# Tuning a nanobody against the Acinetobacter trp operon repressor

The nanobody covers a small patch of the Acinetobacter trp operon repressor, where a loop runs into a helix and presents charged, polar and hydrophobic side chains close together.

Target sequence: MDKTLAHDQLIARLCNIQDPKEMSWLLQQLLTQAEIEDVIDRVRIYTTLANTKSSQRDISKKLQVSITKVTRGAANLHNTEVNAYFSKHFELS

Starting nanobody: QVQLVESGGGLVQAGDSLRLSCAASGLTSSIWIMGWFRQAPGREREFVASILVSVNKTYGTDSVKGRFAISRDNAKNTMYLQMNSLKPEDTAVYYCAAALSTDTSPGYGYWGQGTQVTVSS

The two are predicted to dock like this:
């Protein structure tokens, strides 16, 4: 199975999963626990940056994530499409 | 001990409505996801609808979208499935399922006994 086929089959499956329990399970099979935690932390960072005016230091302290991760997240959110996506689809509470 | 108890099944005519209920008791932690599954004779059990509790988002399989609606009463730990415009192919045993926030298993950890829904033409 080549990489293009594997990529396209993965995308097709992710688009057709209708039960969030199955989605969570599949991600747990594809990713290590450390990778899952990194993805969750990235979501927490992006959502906070897109929906508040907090400084990067305040975010690092509040979320208990490294300042390096927050700084990388802030750089990516300079892309206005990424910022808008997280502002629209994710909520802090 | 965690228990899920379905109710509201029965025999109805095509085009009728039914409302299924699932009451949860004995919870050891908060509910993460609740869902409805169904199994017709000779077929595999299939996903019908679910609710992801913390974000209050509902999901449903394509064959029931627009006809079935899932809802939850947070105060009573009770989930409902409103089934409208019922068709003979909706005939199945309907199962309530739940995953708690502490559940790390690959499937739903808790299941009800099932309630029969029969739709005659």
């Amino acid at each position: 199975m080549d990489k293009t086929l594997a990529h396209d089959q993965l995308i097709a499956r992710l688009c057709n999963i209708q039960d969030p329990k199955e989605m969570s399970w599949l991600l747990q099979q594809l990713l290590t626990q450390a990778e899952i935690e990194d993805v969750i932390d990235r979501v927490r960072i992006y959502t906070t940056l897109a929906n508040t005016k907090s400084s990067q230091r305040d975010i690092s302290k509040k979320l208990q994530v490294s300042i390096t991760k927050v700084t990388r997240g802030a750089a990516n959110l300079h892309n206005t499409e990424v910022n808008a996506y997280f502002s629209k689809h994710f909520e802090l509470s | 001990q965690v228990q899920l108890v379905e109710s509201g099944g029965g025999l109805v005519q095509a085009g009728d409505s039914l409302r299924l209920s699932c009451a949860a008791s004995g919870l050891t932690s908060s509910i993460w996801i609740m869902g409805w599954f169904r199994q017709a004779p000779g077929r595999e059990r299939e996903f019908v609808a679910s609710i992801l509790v913390s974000v209050n988002k509902t999901y449903g399989t394509d064959s029931v979208k627009g006809r079935f609606a899932i809802s939850r009463d947070n105060a009573k730990n009770t989930m409902y499935l409103q089934m409208n415009s019922l068709k003979p192919e909706d005939t199945a045993v309907y199962y309530c399922a739940a995953a708690l926030s502490t559940d790390t298993s690959p499937g739903y950890g808790y299941w009800g006994q099932g309630t029969q829904v029969t739709v005659s033409s």

The patch includes target residues Q18 and D19 in the loop, and P20, K21, E22, S24, W25 and Q28 in the helix. Numbering is sequential along each chain and follows no antibody scheme. All structures and binding outcomes here come from computation, not experiment.

Each mutant is built on the best design so far, initially the starting nanobody, and compared with it. Substituted residues always belong to the binder.

## G107W and Y108W

In CDR3, G107 makes a backbone hydrogen bond to target K21. Y108 hydrogen-bonds to target D19 and rests against both D19 and K21. Suppose we claim that two tryptophans here would impair recognition. True?

Prediction: True, recognition would be severely impaired. No reliable binding pose emerges. The bulky rings may crowd the site, and tryptophan lacks tyrosine's hydroxyl.

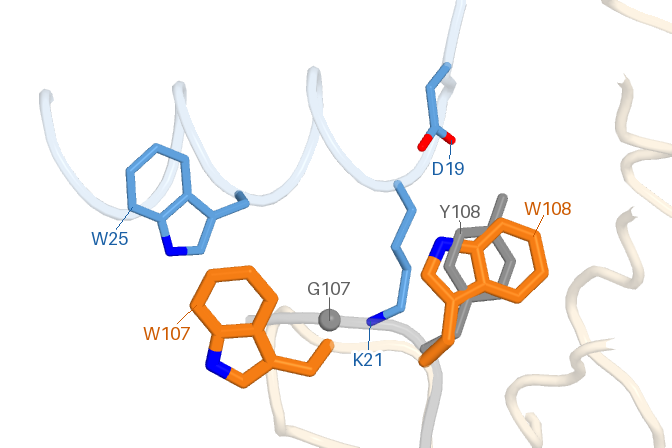
G107W and Y108W beside target D19, K21 and W25, with old side chains gray, new ones orange and target residues blue. Each close-up shows one of several predicted models, with close polar atoms joined by dashes; the text counts only contacts that most of the models share.

## Y59R and S105R

Y59 in CDR2 lies against target P20, while the backbone of S105 in CDR3 hydrogen-bonds to target K21. How do two arginines look for binding?

Prediction: Poor; binding deteriorates, and the mutant's placement becomes uncertain. Arginine may cover proline less well than an aromatic ring does, or bring unwelcome positive charge near K21.

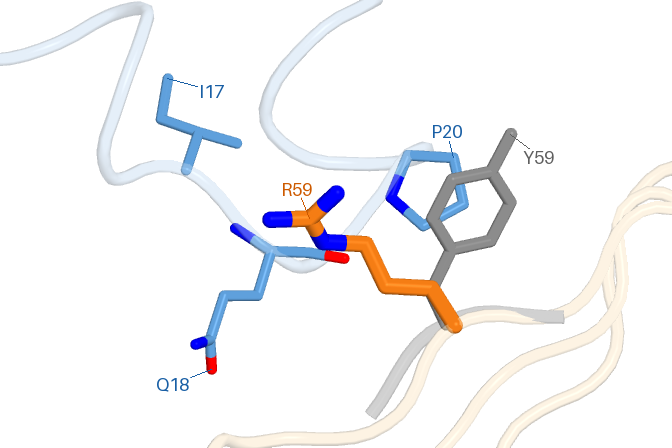
Y59R with target I17, Q18 and P20.

## P106I, G107Y and Y108R

P106 contacts target W25, and G107 and Y108 bond to target K21 and D19 respectively. Is binding lost when all three CDR3 residues change?

Prediction: Yes, binding declines sharply, with no dependable pose. Replacing proline and glycine together could reshape the loop, while R108 might repel K21.

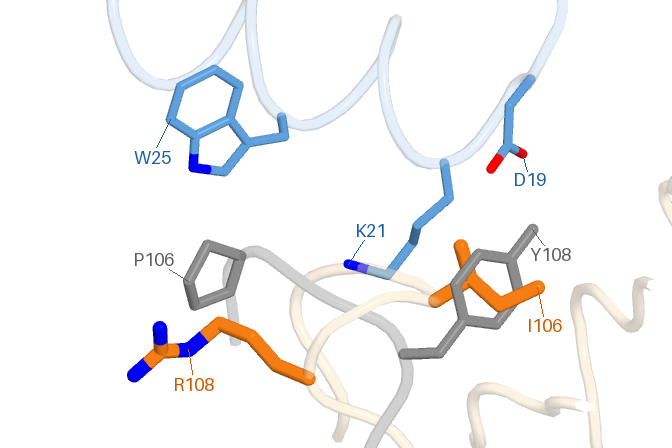
P106I and Y108R, overlaid on the earlier pose, with target D19, K21 and W25.

## Y59W and Y108R

These tyrosines cover adjoining target residues, Y59 at P20 and Y108 at D19 and K21. Would you estimate that this pair improves, impairs or maintains binding?

Prediction: It likely impairs binding greatly. The model cannot place the mutant with confidence. Arginine could in principle pair with D19, but K21 is close by, and the larger ring at 59 may also fit poorly.

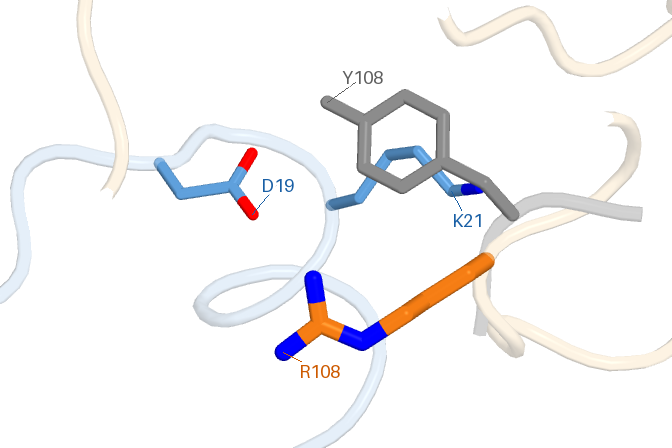
Y108R with target D19 and K21.

## A99D and D103N

Both sites are in CDR3, where A99 sits against target K21 and D103 only grazes it. Are these substitutions likely to reinforce the interaction?

Prediction: Yes, it is likely reinforced, and this mutant becomes the best design so far. D99 keeps the contact with K21 and adds a salt bridge, N103 still grazes K21, and binder L52 now meets target P20. Moving a negative charge to where it can pair with the lysine is a plausible reason, though neither substitution is tested alone.

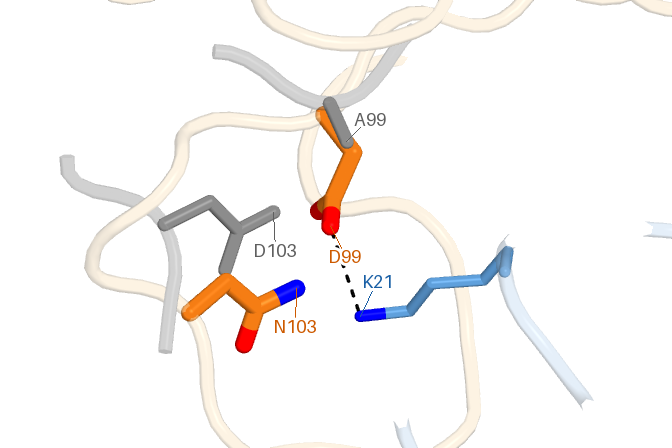
A99D and D103N around target K21.

## Y59E, P106K and Y108F

Y59 covers target P20, P106 touches target W25, and Y108 bonds to target D19 while lying along K21. This trio would impair recognition: true or false?

Prediction: True, and by a wide margin. No trustworthy pose is found. Charged side chains replace rings at two hydrophobic contacts, and phenylalanine has no hydroxyl to offer D19, so several causes are possible.

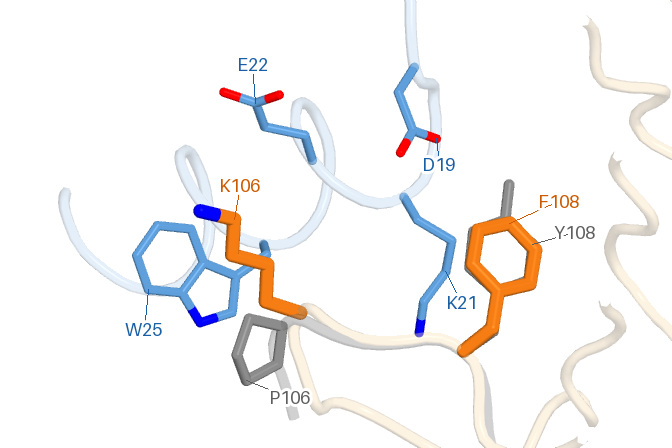
P106K and Y108F with target D19, K21, E22 and W25.

## D99Y, S105E and Y108H

All three residues engage target K21: D99 by its salt bridge, S105 through a backbone hydrogen bond, and Y108 by packing as it bonds to D19. What is the outlook for binding?

Prediction: Very poor; binding deteriorates steeply and the pose is unresolved. Tyrosine cannot keep the salt bridge, and the shorter histidine may not reach D19.

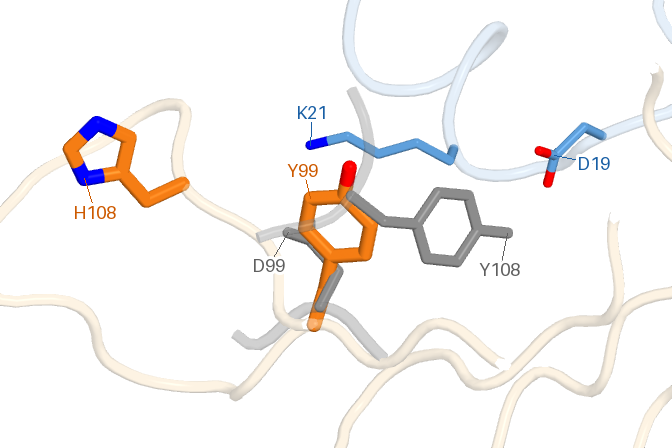
D99Y and Y108H, overlaid on the earlier pose, with target D19 and K21.

## T102S, P106Y and G107E

Within CDR3, T102 has no stable target contact, P106 rests on target W25, and G107 by now only brushes target K21. Is binding lost with these substitutions?

Prediction: No, it is gained, and all three are carried forward. Y106 lies against W25, and binder S50 gains a hydrogen bond to target D19. S102 stays clear of the target, while E107 only skims K21. A broader ring against tryptophan and an acid near lysine could both help, but their shares cannot be separated.

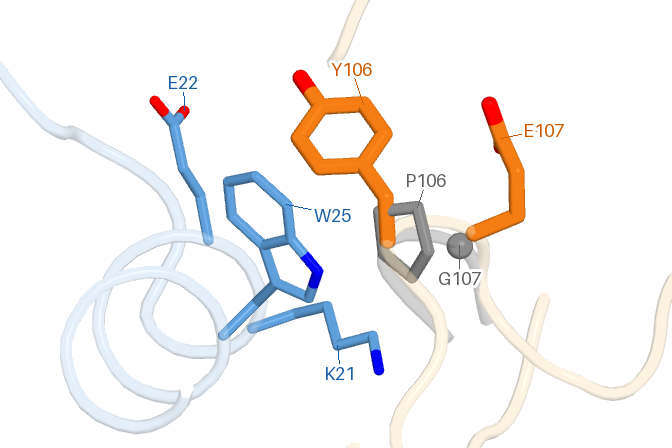
P106Y and G107E with target K21, E22 and W25.

## W32D and S50H

W32 in CDR1 packs against target K21 and S24, and S50 in CDR2 hydrogen-bonds to target D19. Does this pair improve, impair or maintain binding?

Prediction: It likely impairs binding severely, leaving no convincing pose. Aspartate gives up tryptophan's broad surface, and histidine may be too large for the space beside D19.

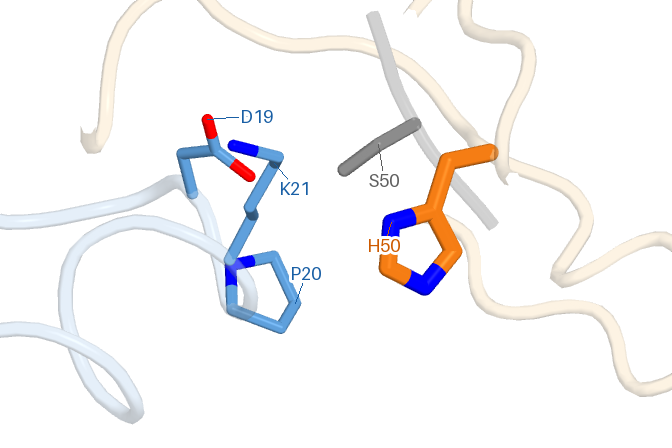
S50H with target D19, P20 and K21.

## T104N and Y108I

T104 in CDR3 lightly touches target W25, Q28 and Q29, whereas Y108 is bonded to target D19 and packed against K21. Will these substitutions reinforce the interaction?

Prediction: No, it is likely undermined badly, and the docking is uncertain. Isoleucine has neither a flat ring nor a hydrogen-bonding group, which seems more consequential than the modest change at 104.

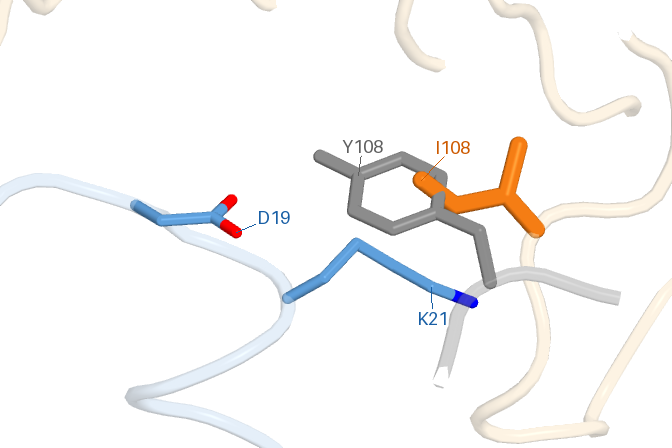
Y108I with target D19 and K21.

## I33L, L52P and Y108L

I33 in CDR1 contacts target P20 and K21, L52 in CDR2 contacts P20, and Y108 spans D19 and K21. Is it true that this mutant would recognize the target less well?

Prediction: True, far less well. No pose is reliable. Leucine at 108 cannot hydrogen-bond to D19 through its side chain, and proline may distort CDR2. The effect of the conservative I33L remains unknown.

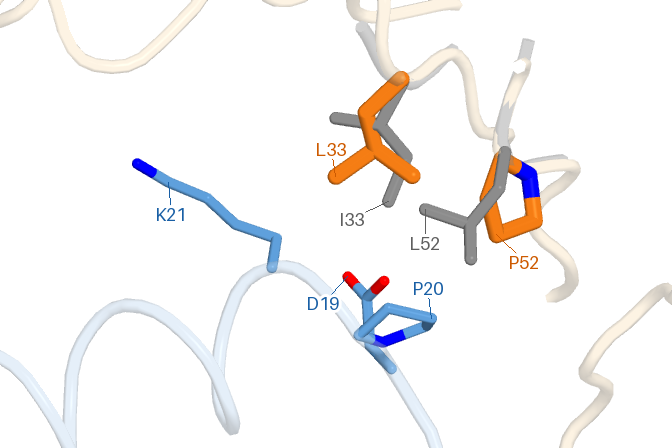
I33L and L52P, overlaid on the earlier pose, with target D19, P20 and K21.

## S54R and S101R

Neither S54 in CDR2 nor S101 in CDR3 makes lasting contact with the target. How do arginines at these sites look for binding?

Prediction: Promising: binding improves, making this the best design so far. Neither arginine settles against the target, so the contacts do not explain the gain.

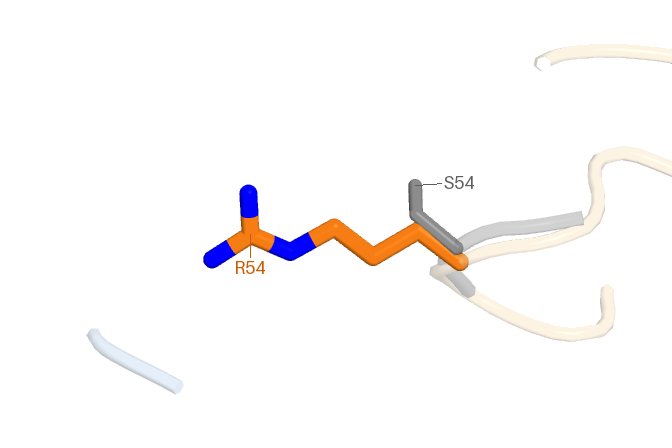
S54R, with no target residue near enough to be drawn.

## W32R and T104E

W32 lies across target K21 and S24, while T104 grazes target W25 and Q28. Is binding lost with charged residues at both sites?

Prediction: Yes, binding declines heavily. R32 loses the packing on K21 and hardly reaches S24, while E104 keeps the same light contacts as threonine. Together with the W32D mutant, this suggests that the tryptophan's surface matters and that neither charge replaces it.

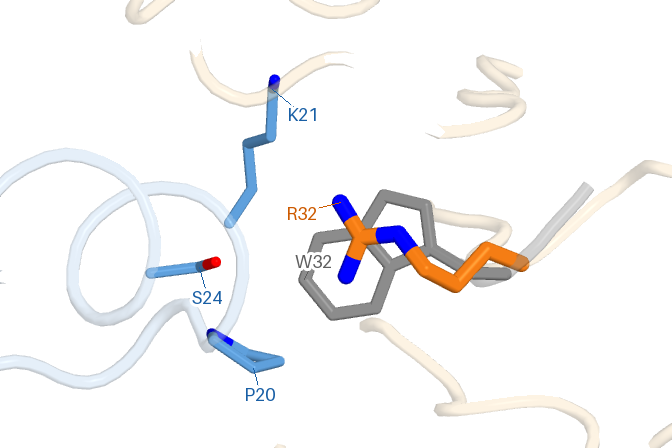
W32R with target P20, K21 and S24.

## Y106W and Y108Q

Y106 rests on target W25, and Y108 holds target D19 and K21. What is your estimate: is binding improved, impaired or maintained?

Prediction: It is likely much impaired. Q108 loses steady contact, and W106 leaves W25 to take over the hydrogen bond to D19 and the packing on D19 and K21. Backbone hydrogen bonds appear from binder R101 to target K21 and from binder S102 to target S24 and Q28, but binder S50 and S105 lose their bonds. The rearranged interface apparently cannot make up for the one it replaces.

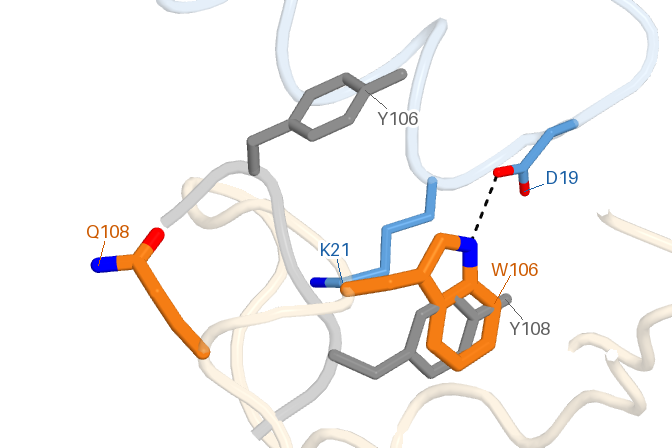
Y106W and Y108Q with target D19 and K21, the earlier binder overlaid on the new pose.

## S105T and Y106R

S105 bonds to target K21 through its backbone, and Y106 contacts target W25. Is this pair likely to reinforce the interaction?

Prediction: No, it is likely left about as it is, and the best design so far stays. T105 keeps the backbone bond. R106 still lies against W25 and adds a salt bridge to target E22. That new pairing may simply offset the loss of the aromatic ring.

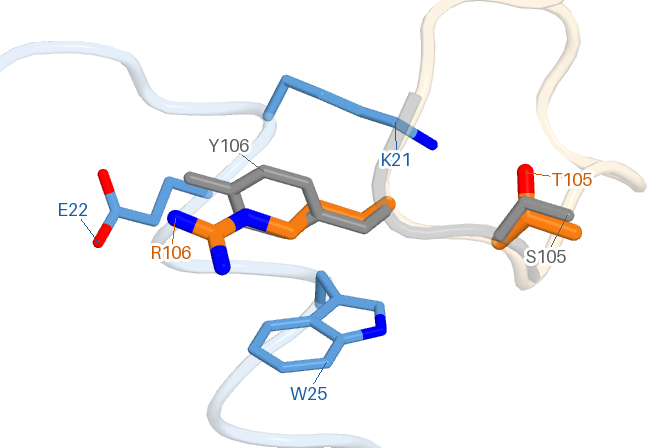
S105T and Y106R with target K21, E22 and W25.

## Y106H and Y108F

Y106 packs against target W25, and Y108 bonds to target D19 while covering D19 and K21. Both replacements are aromatic. Would it be true to say they impair recognition?

Prediction: True, recognition would be greatly impaired. H106 still meets W25 and F108 still meets K21, but F108 no longer engages D19, and binder S50 loses its bond to D19 too. This points to the hydroxyl of Y108, although histidine may contribute.

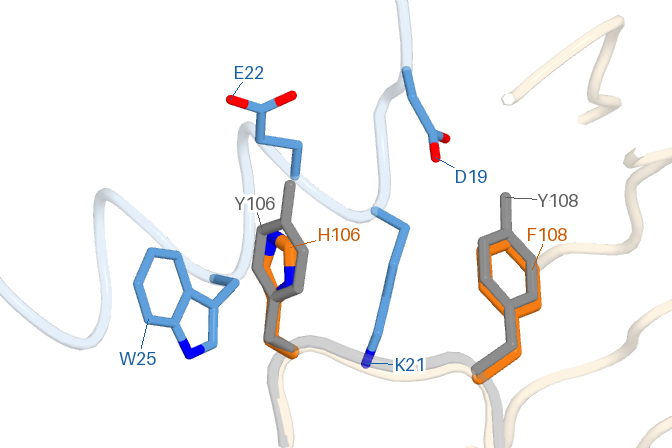
Y106H and Y108F with target D19, K21, E22 and W25.

## Y59P and T104Y

Y59 sits against target P20, and T104 brushes target W25 and Q28. How does this mutant look for binding?

Prediction: Poor; binding deteriorates drastically. P59 still contacts P20 and Y104 packs against Q28, but hydrogen bonds from binder S50 to target D19 and from binder D62 to target Q18 disappear. Proline may disturb the strand that positions the binder against the target loop.

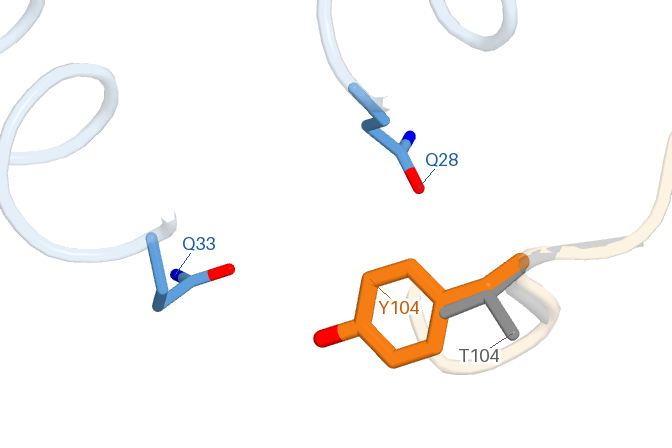
T104Y with target Q28 and Q33.

## What this target wants from a binder

The best design overall carries S54R, A99D, S101R, T102S, D103N, P106Y and G107E. It is predicted to bind far better than the starting nanobody, with a confidently modelled interface.

Final nanobody: QVQLVESGGGLVQAGDSLRLSCAASGLTSSIWIMGWFRQAPGREREFVASILVRVNKTYGTDSVKGRFAISRDNAKNTMYLQMNSLKPEDTAVYYCAADLRSNTSYEYGYWGQGTQVTVSS

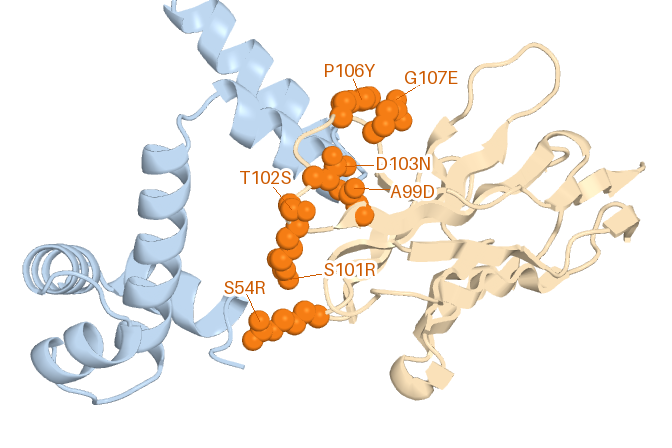
The final complex, with the target pale blue, the binder pale orange and side chains that differ from the start shown as orange spheres.

The predictions favor a binder that surrounds target D19 and K21. Tyrosine suits position 108, with a ring for packing and a hydroxyl for D19. Every mutant replacing it is predicted to bind far worse, although each also carries other substitutions. The favored design adds an acid at 99 to pair with K21, a small hydrogen-bonding residue at 50 for D19, and a backbone bond from 105 to K21.

Around this core, the models favor broad or hydrophobic side chains: binder W32 against target K21 and S24, and binder I33, L52 and Y59 around target P20. Framework residue F47 covers target Q18 and D19, while framework T61 and D62 hydrogen-bond to Q18. Position 106 allows more choice, with either tyrosine or arginine lying against target W25.

The predictions argue against replacing Y108, putting charges at 32 or 59, and introducing prolines at 52 or 59, with the caveat that these substitutions all come in combinations. They also discourage gaining contacts near target Q28 at the expense of the bonds to Q18 and D19.